The starting design was a nanobody (VHH) of 112 residues, modelled against an HTH cro/C1-type domain-containing protein from Sphingobium. All structures and all gains or losses in binding described here come from computation, and none was checked by experiment.

Target sequence: MTMLNNRDEGLSLTQTIANQTASGCKKMGLSLAQLALASAIDVERLHSIMDGKAKEITLREIAGLALGLGISPSVLLGDS

Starting nanobody: EVQLVESGGGLVQAGGSLRLSCVASGIGASLDFTAWYRQPPGNERDWVATILDDGAFVADSVKGRFTVSRDNAKNTLYLQMNSLEPEDTATYYCWDLLNNIWGQGTLVTVSS

Folding the sequences together gives this model.
């Protein structure tokens, strides 16, 4: 709940998720298509997320990304 | 405290089958947001399967050979592995996202 608290930091949070997702893909050797499957997020949406252009990233998408990258949601959101 | 315990690993010849179990225990244990990962000897963990509330997904490398099922009464997640290949040799882990808990792993060795 509080990890996605809106404090008018949407762009910063969006960029953090994009950066962590890209970093995770590089570490795991995942293509965009492989991550889309692992995260249960369609490829075009995932592309927007990784470009930092996705609006209104959902909790379900955060869970999918975390599961597909093998990292906790807190790491994905920059709370390491 | 939530714990995950994998079992069912072992030595099997190529072409064979194994069924892995991941039993979740403890207050708040659930398998709604889980994943199977595997770590081949000397390599990083690789994604195998994702279980989300509304479905299950497997890696392309195991599609058609591995399936995931769940028995909610036993709080157990299964990974059915068919047509095993030597490349499937790895320690297999289940992971509970919500509690950020990994199991201890179960070793699968596939020989030719």
């Amino acid at each position: 709940m509080t990890m996605l608290n809106n404090r008018d930091e949407g762009l910063s949070l969006t960029q953090t998720i994009a950066n962590q997702t890209a970093s995770g893909c590089k570490k795991m050797g995942l293509s965009l298509a492989q991550l889309a499957l692992a995260s249960a997020i369609d490829v075009e949406r995932l592309h927007s997320i990784m470009d930092g252009k996705a609006k209104e990233i959902t909790l379900r998408e955060i869970a999918g990304l975390a599961l597909g990258l093998g990292i906790s949601p807190s790491v994905l959101l920059g709370d390491s | 405290e939530v714990q995950l315990v994998e079992s069912g690993g072992g030595l099997v010849q190529a072409g064979g089958s194994l069924r892995l179990s991941c039993v979740a225990s403890g207050i708040g244990a659930s398998l709604d947001f889980t994943a199977w990962y595997r770590q081949p000897p000397g390599n990083e963990r690789d994604w195998v399967a994702t279980i989300l509330d509304d479905g299950a997904f497997v890696a392309d490398s195991v599609k058609g050979r591995f399936t995931v099922s769940r028995d909610n009464a036993k709080n157990t997640l299964y990974l059915q592995m068919n047509s095993l290949e030597p490349e499937d040799t790895a320690t297999y882990y289940c992971w509970d996202l919500l509690n950020n808990i990994w199991g201890q792993g179960t070793l699968v060795t596939v020989s030719s």

Residues are numbered sequentially along each chain, not by an antibody scheme. The nanobody lay across two helical stretches of the target, around Leu37 and from Arg60 to Leu67, and the loops following them. Its CDR3 residues Trp95 and Leu97 covered the target's Ala66 and Leu67, while Phe33 in CDR1 rested on target Ala63. In CDR2, Thr50 hydrogen-bonded to the backbone of target Ala38, Leu52 and Phe57 added hydrophobic packing, and Asp54 formed a salt bridge with target Arg60. The framework contributed too: Trp47 lay against the target's Leu37 and Ala38, and Tyr37 hydrogen-bonded to its backbone at Leu67, Gly68 and Gly70.

The first mutant, A35M with D53W, was predicted to be strongly deleterious. Ala35 in CDR1 had just grazed the target's Leu67, and Asp53 in CDR2 had no lasting contact. With both enlarged, no reliable binding pose emerged. Crowding is plausible, but cannot be assigned to either mutation.

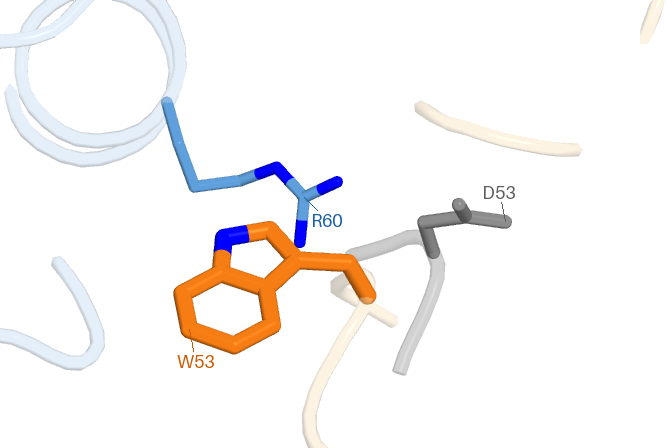
D53W overlaid on the earlier pose near target Arg60, with the old side chain gray, the new one orange and target residues blue. Here and below, any dashes link polar atoms that lie close in one sampled model; some don't hold up in repeat predictions, and the text doesn't count them.

Combining A35I, D53Y and L97E was also predicted to be highly deleterious, and the complex could not be modelled with confidence. Leu97 had packed against the target's Ala63, Ala66, Leu67 and Pro73. Glutamate would bring a charge to this nonpolar patch, usually a costly move, though the other mutations may have contributed.

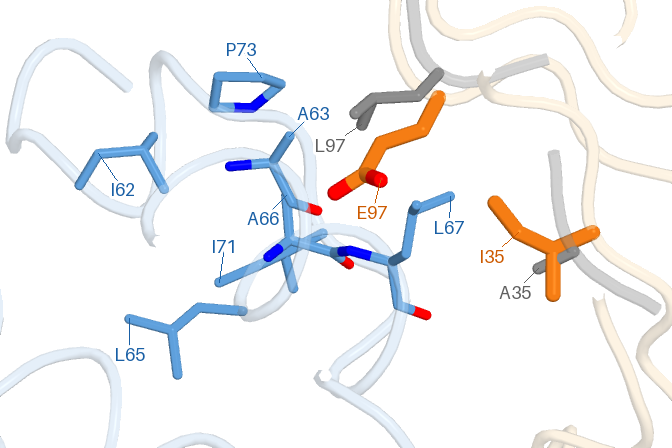
L97E and A35I overlaid on the earlier pose, near target Ala63, Ala66, Leu67 and Pro73.

For D53W, L97W and N100H together, the prediction was again strongly deleterious, with no dependable pose. Asn100 in CDR3 had only brushed the target's Ser72. Tryptophan at 97 kept the hydrophobic character but may have been too large for the space leucine occupied.

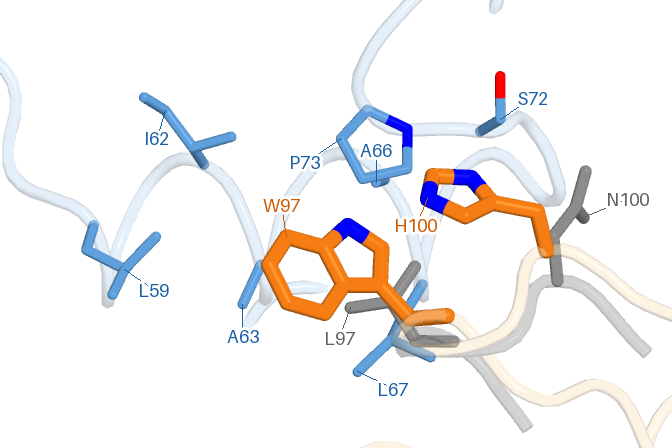
L97W and N100H with target Ala63, Ala66, Leu67, Ser72 and Pro73.

The CDR2 pair G55D and F57N was predicted to be beneficial. Gly55 had made no steady contact, whereas Asp55 formed a salt bridge with the target's Arg60 as Asp54 lost its own. Phe57 had packed on target Leu37 and Ala40; Asn57 stayed against Leu37 and added a hydrogen bond to its backbone. The nanobody's Leu52 also reached target Ser39. A better-placed carboxylate, the new hydrogen bond or both could explain the gain. This mutant became the parent sequence.

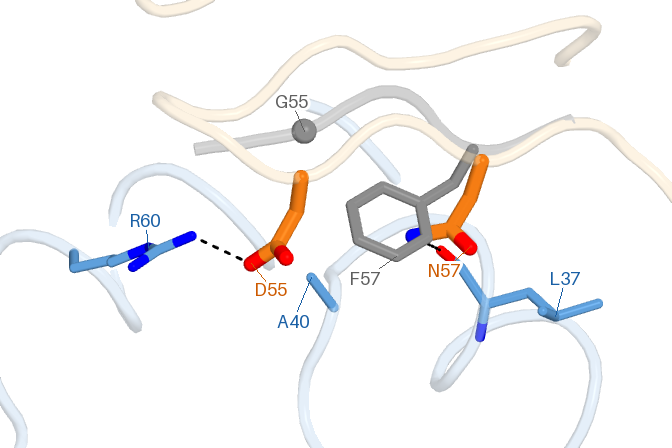
F57N and G55D beside target Leu37, Ala40 and Arg60.

Adding F33Y, D53E and L97V was predicted to be beneficial as well. Tyr33 kept the contact with the target's Ala63 and extended to Arg60, which the longer Glu53 also touched. Val97 gave up target Ala66 but held Ala63, Leu67 and Pro73. Elsewhere, the nanobody's Ala35 settled onto target Leu67 and its Asn100 onto Ser72. The smaller valine may have allowed a closer fit, although its effect was not isolated. All three mutations entered the parent sequence.

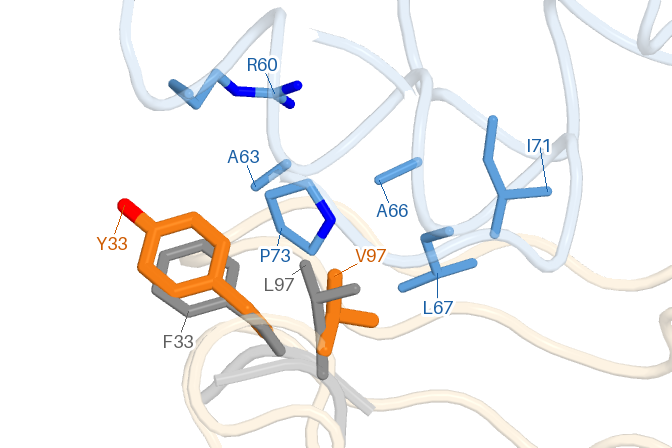
L97V and F33Y with target Arg60, Ala63, Ala66, Leu67 and Pro73.

S30N, in CDR1, was predicted to be neutral. Neither serine nor asparagine engaged the target steadily, and the parent sequence was kept.

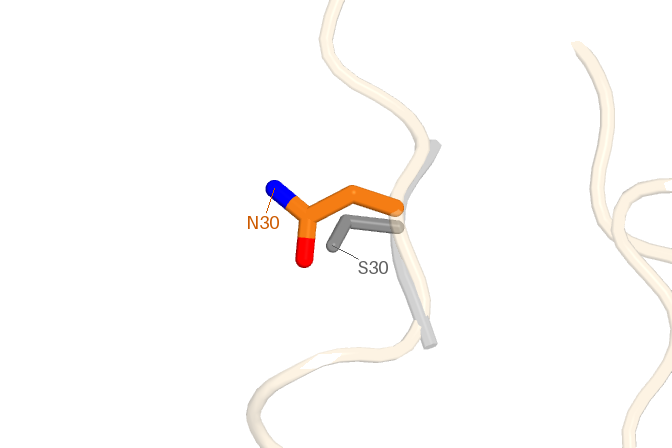
S30N, with no target residue close enough to be drawn.

A strongly deleterious effect was predicted for T50W with N57I. Thr50 and Asn57 had hydrogen-bonded to the target backbone at Ala38 and Leu37, respectively, and the mutant had no credible pose. Isoleucine has no polar side-chain group, and tryptophan probably overfilled the space between target Ala38 and Leu67.

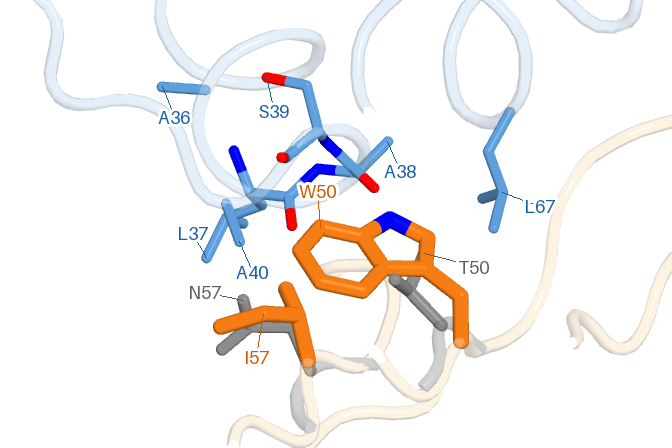
T50W and N57I overlaid on the earlier pose, near target Leu37, Ala38, Ala40 and Leu67.

T50M with W95I was likewise predicted to be very deleterious. Met50 packed against the target's Ala40 and Leu67 but lacked the hydrogen bond to Ala38. Trp95 had spanned target Ala66, Leu67, Gly70 and Ile71, whereas Ile95 made no steady contact. New packing by the nanobody's Leu98 on target Leu59 and Ala63 apparently could not compensate.

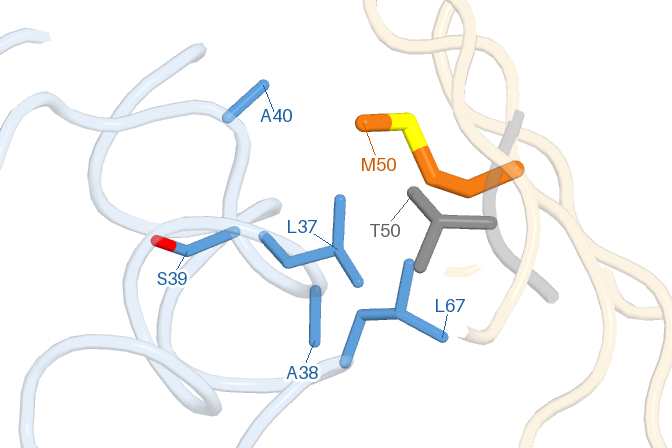
T50M among target Leu37, Ala38, Ser39, Ala40 and Leu67.

The triple mutant T50L, D55Y and N57E was predicted to be severely deleterious. Leu50 touched the target's Ala38 without hydrogen-bonding to it. Tyr55 took over the bond to the backbone of target Leu37, which Glu57 did not make, but the salt bridge to Arg60 was gone. Losing these polar anchors probably outweighed what tyrosine recovered.

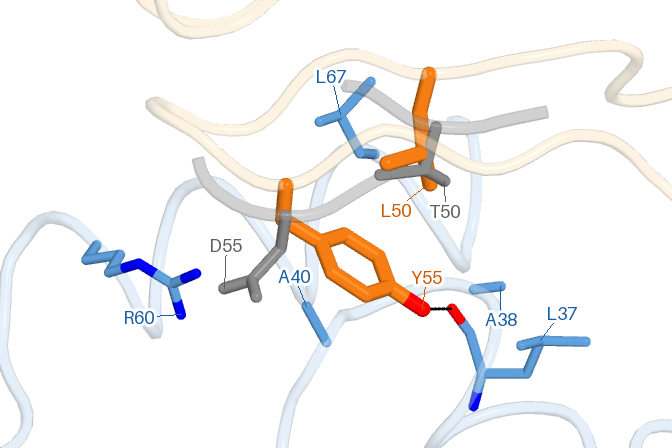
T50L and D55Y with target Leu37, Ala38, Ala40, Arg60 and Leu67.

On its own, A56R in CDR2 was predicted to be beneficial. Neither alanine nor arginine made steady contact with the target. The nanobody's Leu52 gained packing on target Arg60 and its Leu98 on Ala63, while Tyr37 lost its hydrogen bond to target Gly68. An indirect effect on loop shape is possible, but the contacts offer no clear explanation. Arg56 was carried into the parent sequence.

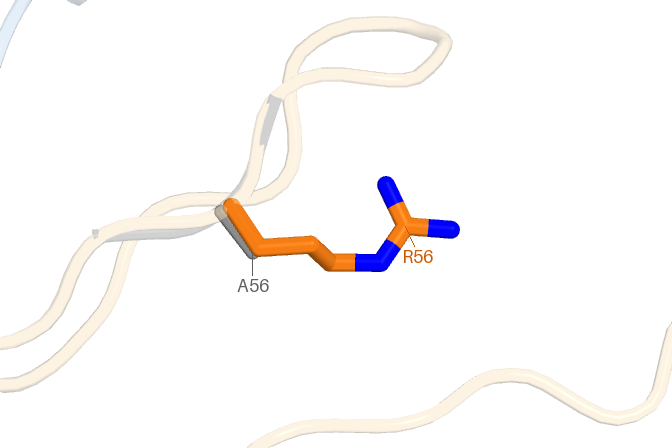
A56R, with no target residue within drawing range.

Pairing A35S with the reversion D55G was predicted to be deleterious. Ser35 scarcely touched the target's Leu67, where alanine had packed, and Gly55 lost both the contact with target Ala40 and the salt bridge to Arg60. The nanobody's Glu53 paired with Arg60 instead, which suggests that a salt bridge from another position was not enough to offset these losses.

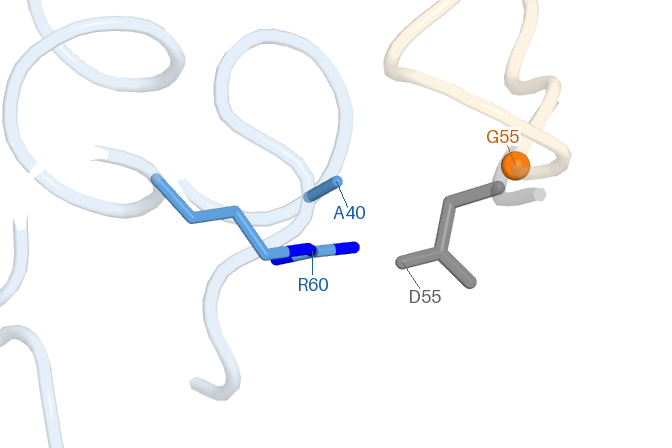
D55G beside target Ala40 and Arg60.

L52H with V97I gave a strongly deleterious prediction. Leu52 had been a hub, touching the target's Ser39, Arg60, Ala63, Gly64 and Leu67. His52 hydrogen-bonded to the backbone of Arg60 and touched Ala40, but left the rest of that surface. Ile97 traded target Ala63 for Ala66. A flat, polar ring probably filled the space at 52 less well than leucine, though the two mutations were not separated.

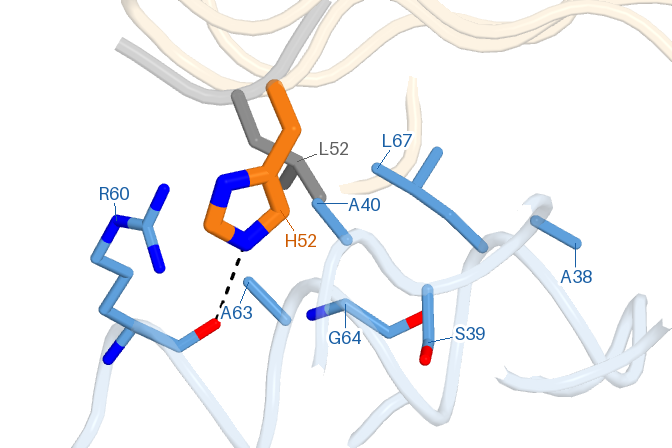
L52H with target Ser39, Ala40, Arg60, Ala63, Gly64 and Leu67.

Reverting position 33 alone, Y33F, was predicted to be neutral. Phenylalanine packed against the target's Arg60 and Ala63 just as tyrosine had, although the nanobody's Leu98 slipped off Ala63. The hydroxyl therefore seemed dispensable. The parent sequence retained Tyr33.

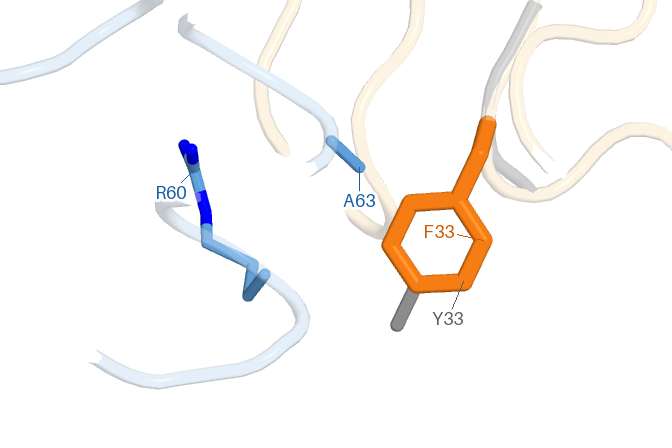
Y33F against target Arg60 and Ala63.

Together, N57H, A59F and N100S were predicted to be highly deleterious. His57 still touched the target's Leu37 but lost the backbone hydrogen bond. Phe59, replacing an alanine at the edge of the site, packed on target Ala38, and Ser100 only skimmed Ser72 and Pro73. The framework loosened too, with Tyr37 leaving target Gly70 and Trp47 leaving target Leu37, so added bulk may have displaced the nanobody.

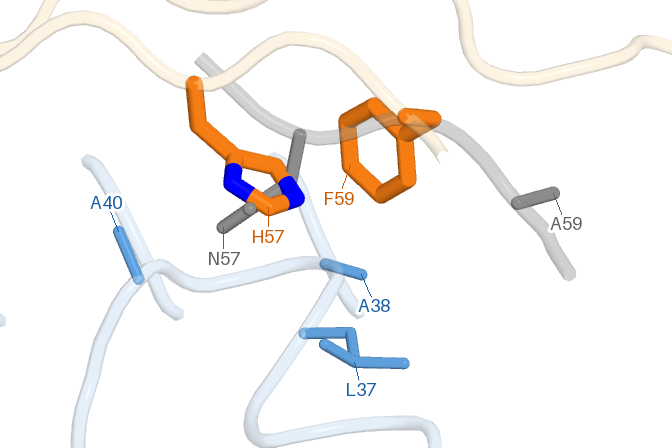
N57H and A59F near target Leu37, Ala38 and Ala40.

The mutant carrying Y33I, W95V and L98T was predicted to be strongly deleterious. Ile33 exchanged the target's Arg60 for Leu67, and Thr98 withdrew from target Leu59 and Ala63. Val95, like isoleucine before it, made no steady contact. Short branched side chains seemed unable to reach the surface that the indole of Trp95 covered.

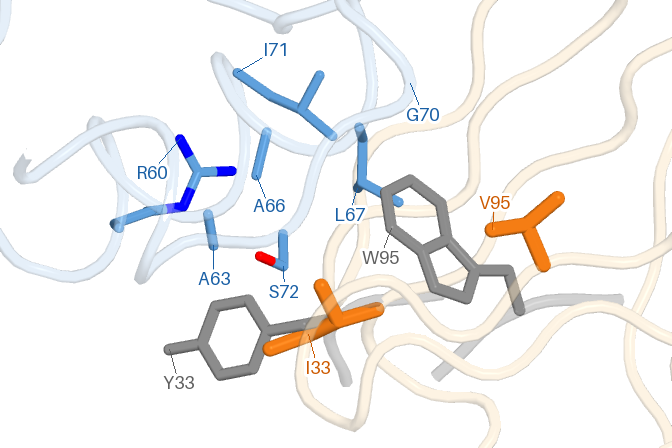
W95V and Y33I with target Arg60, Ala63, Ala66, Leu67, Gly70 and Ile71.

For the single mutation T50V, the predicted effect was large and deleterious. Valine is nearly the same shape as threonine, with a methyl in place of the hydroxyl. It packed on the target's Ala38 but made no hydrogen bond, and both it and the nanobody's Ala35 were out of contact with target Leu67. This points to the hydroxyl as important, consistent with the tryptophan, methionine and leucine mutants at this position.

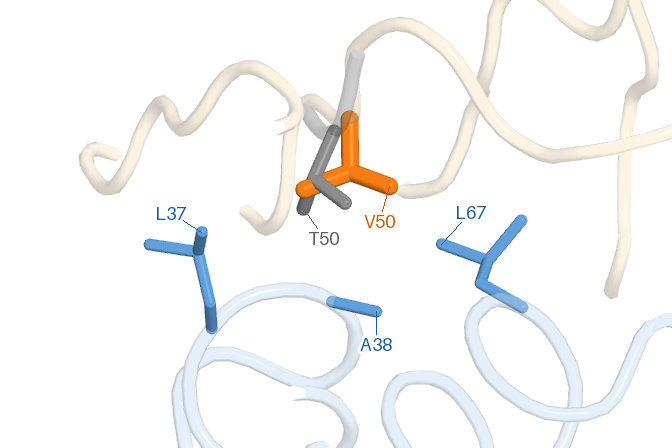
T50V among target Leu37, Ala38 and Leu67.

Y33F combined with E53D and L98F was predicted to be deleterious. Phe33 now touched only the target's Ala63, Asp53 lost glutamate's light contact with Arg60, and Phe98 kept target Ala63 but not Leu59. The nanobody's Ala35 and Thr50 also came away from target Leu67. Because Y33F alone had been neutral, the cost more likely came from the other mutations or from the combination.

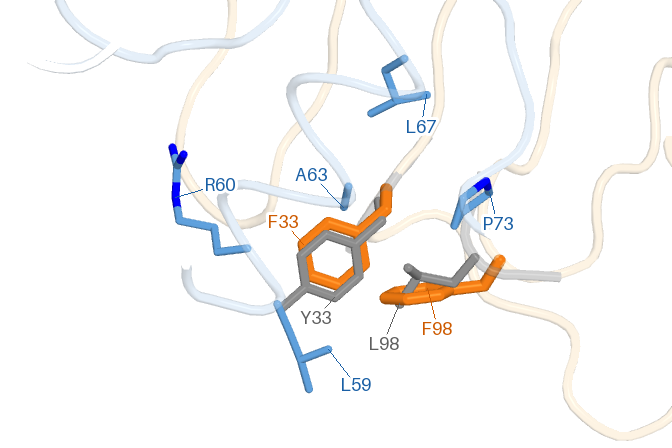
L98F and Y33F with target Leu59, Arg60, Ala63, Leu67 and Pro73.

A35F alone was predicted to be severely deleterious. Ala35 had packed directly on the target's Leu67, and with phenylalanine no trustworthy pose was found. There was probably room for little more than a methyl group, which would also fit the earlier methionine and isoleucine mutants.

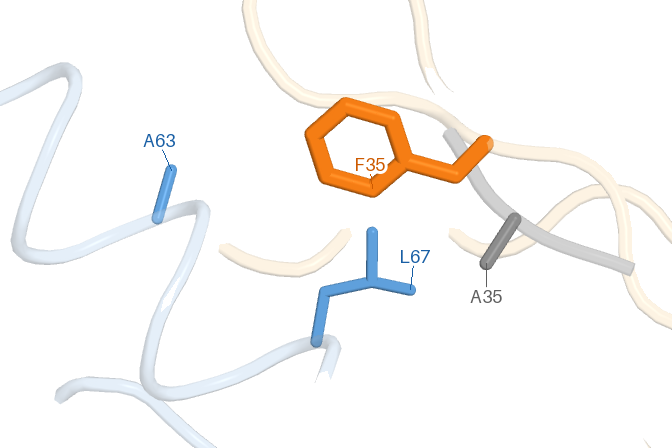
A35F beside target Ala63 and Leu67.

The best design overall was the parent sequence carrying F33Y, D53E, G55D, A56R, F57N and L97V. It was predicted to bind far better than the starting nanobody, with a confidently modelled interface.

Final nanobody: EVQLVESGGGLVQAGGSLRLSCVASGIGASLDYTAWYRQPPGNERDWVATILEDDRNVADSVKGRFTVSRDNAKNTLYLQMNSLEPEDTATYYCWDVLNNIWGQGTLVTVSS

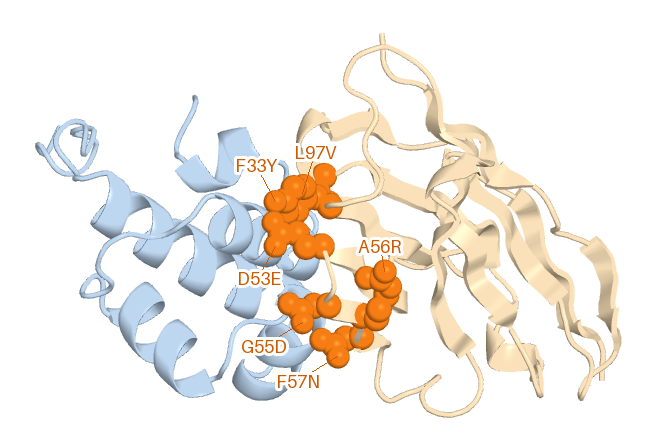
The whole final complex, with the target pale blue, the nanobody pale orange and side chains that differ from the start as orange spheres.

The predictions favor a binder that fits closely over the target's nonpolar surface around Ala63 and Leu67. On the nanobody, that means tryptophan at 95, leucine at 52 and 98, a compact hydrophobic residue such as valine at 97, tyrosine or phenylalanine at 33, and alanine at 35. Polar anchors complete the fit: Thr50 and Asn57 bond to the target backbone at Ala38 and Leu37, and Asp55 pairs with target Arg60. The framework's Tyr37 and Trp47 supported the interface but were never varied, and Arg56 was favored without touching the target.

The clearest things to avoid, according to the predictions, are bulk at 35 and loss of the hydroxyl at 50. Evidence from combined mutations also argues against shrinking Trp95, making 52 polar, removing Asp55, or placing a charge or a large ring at 97.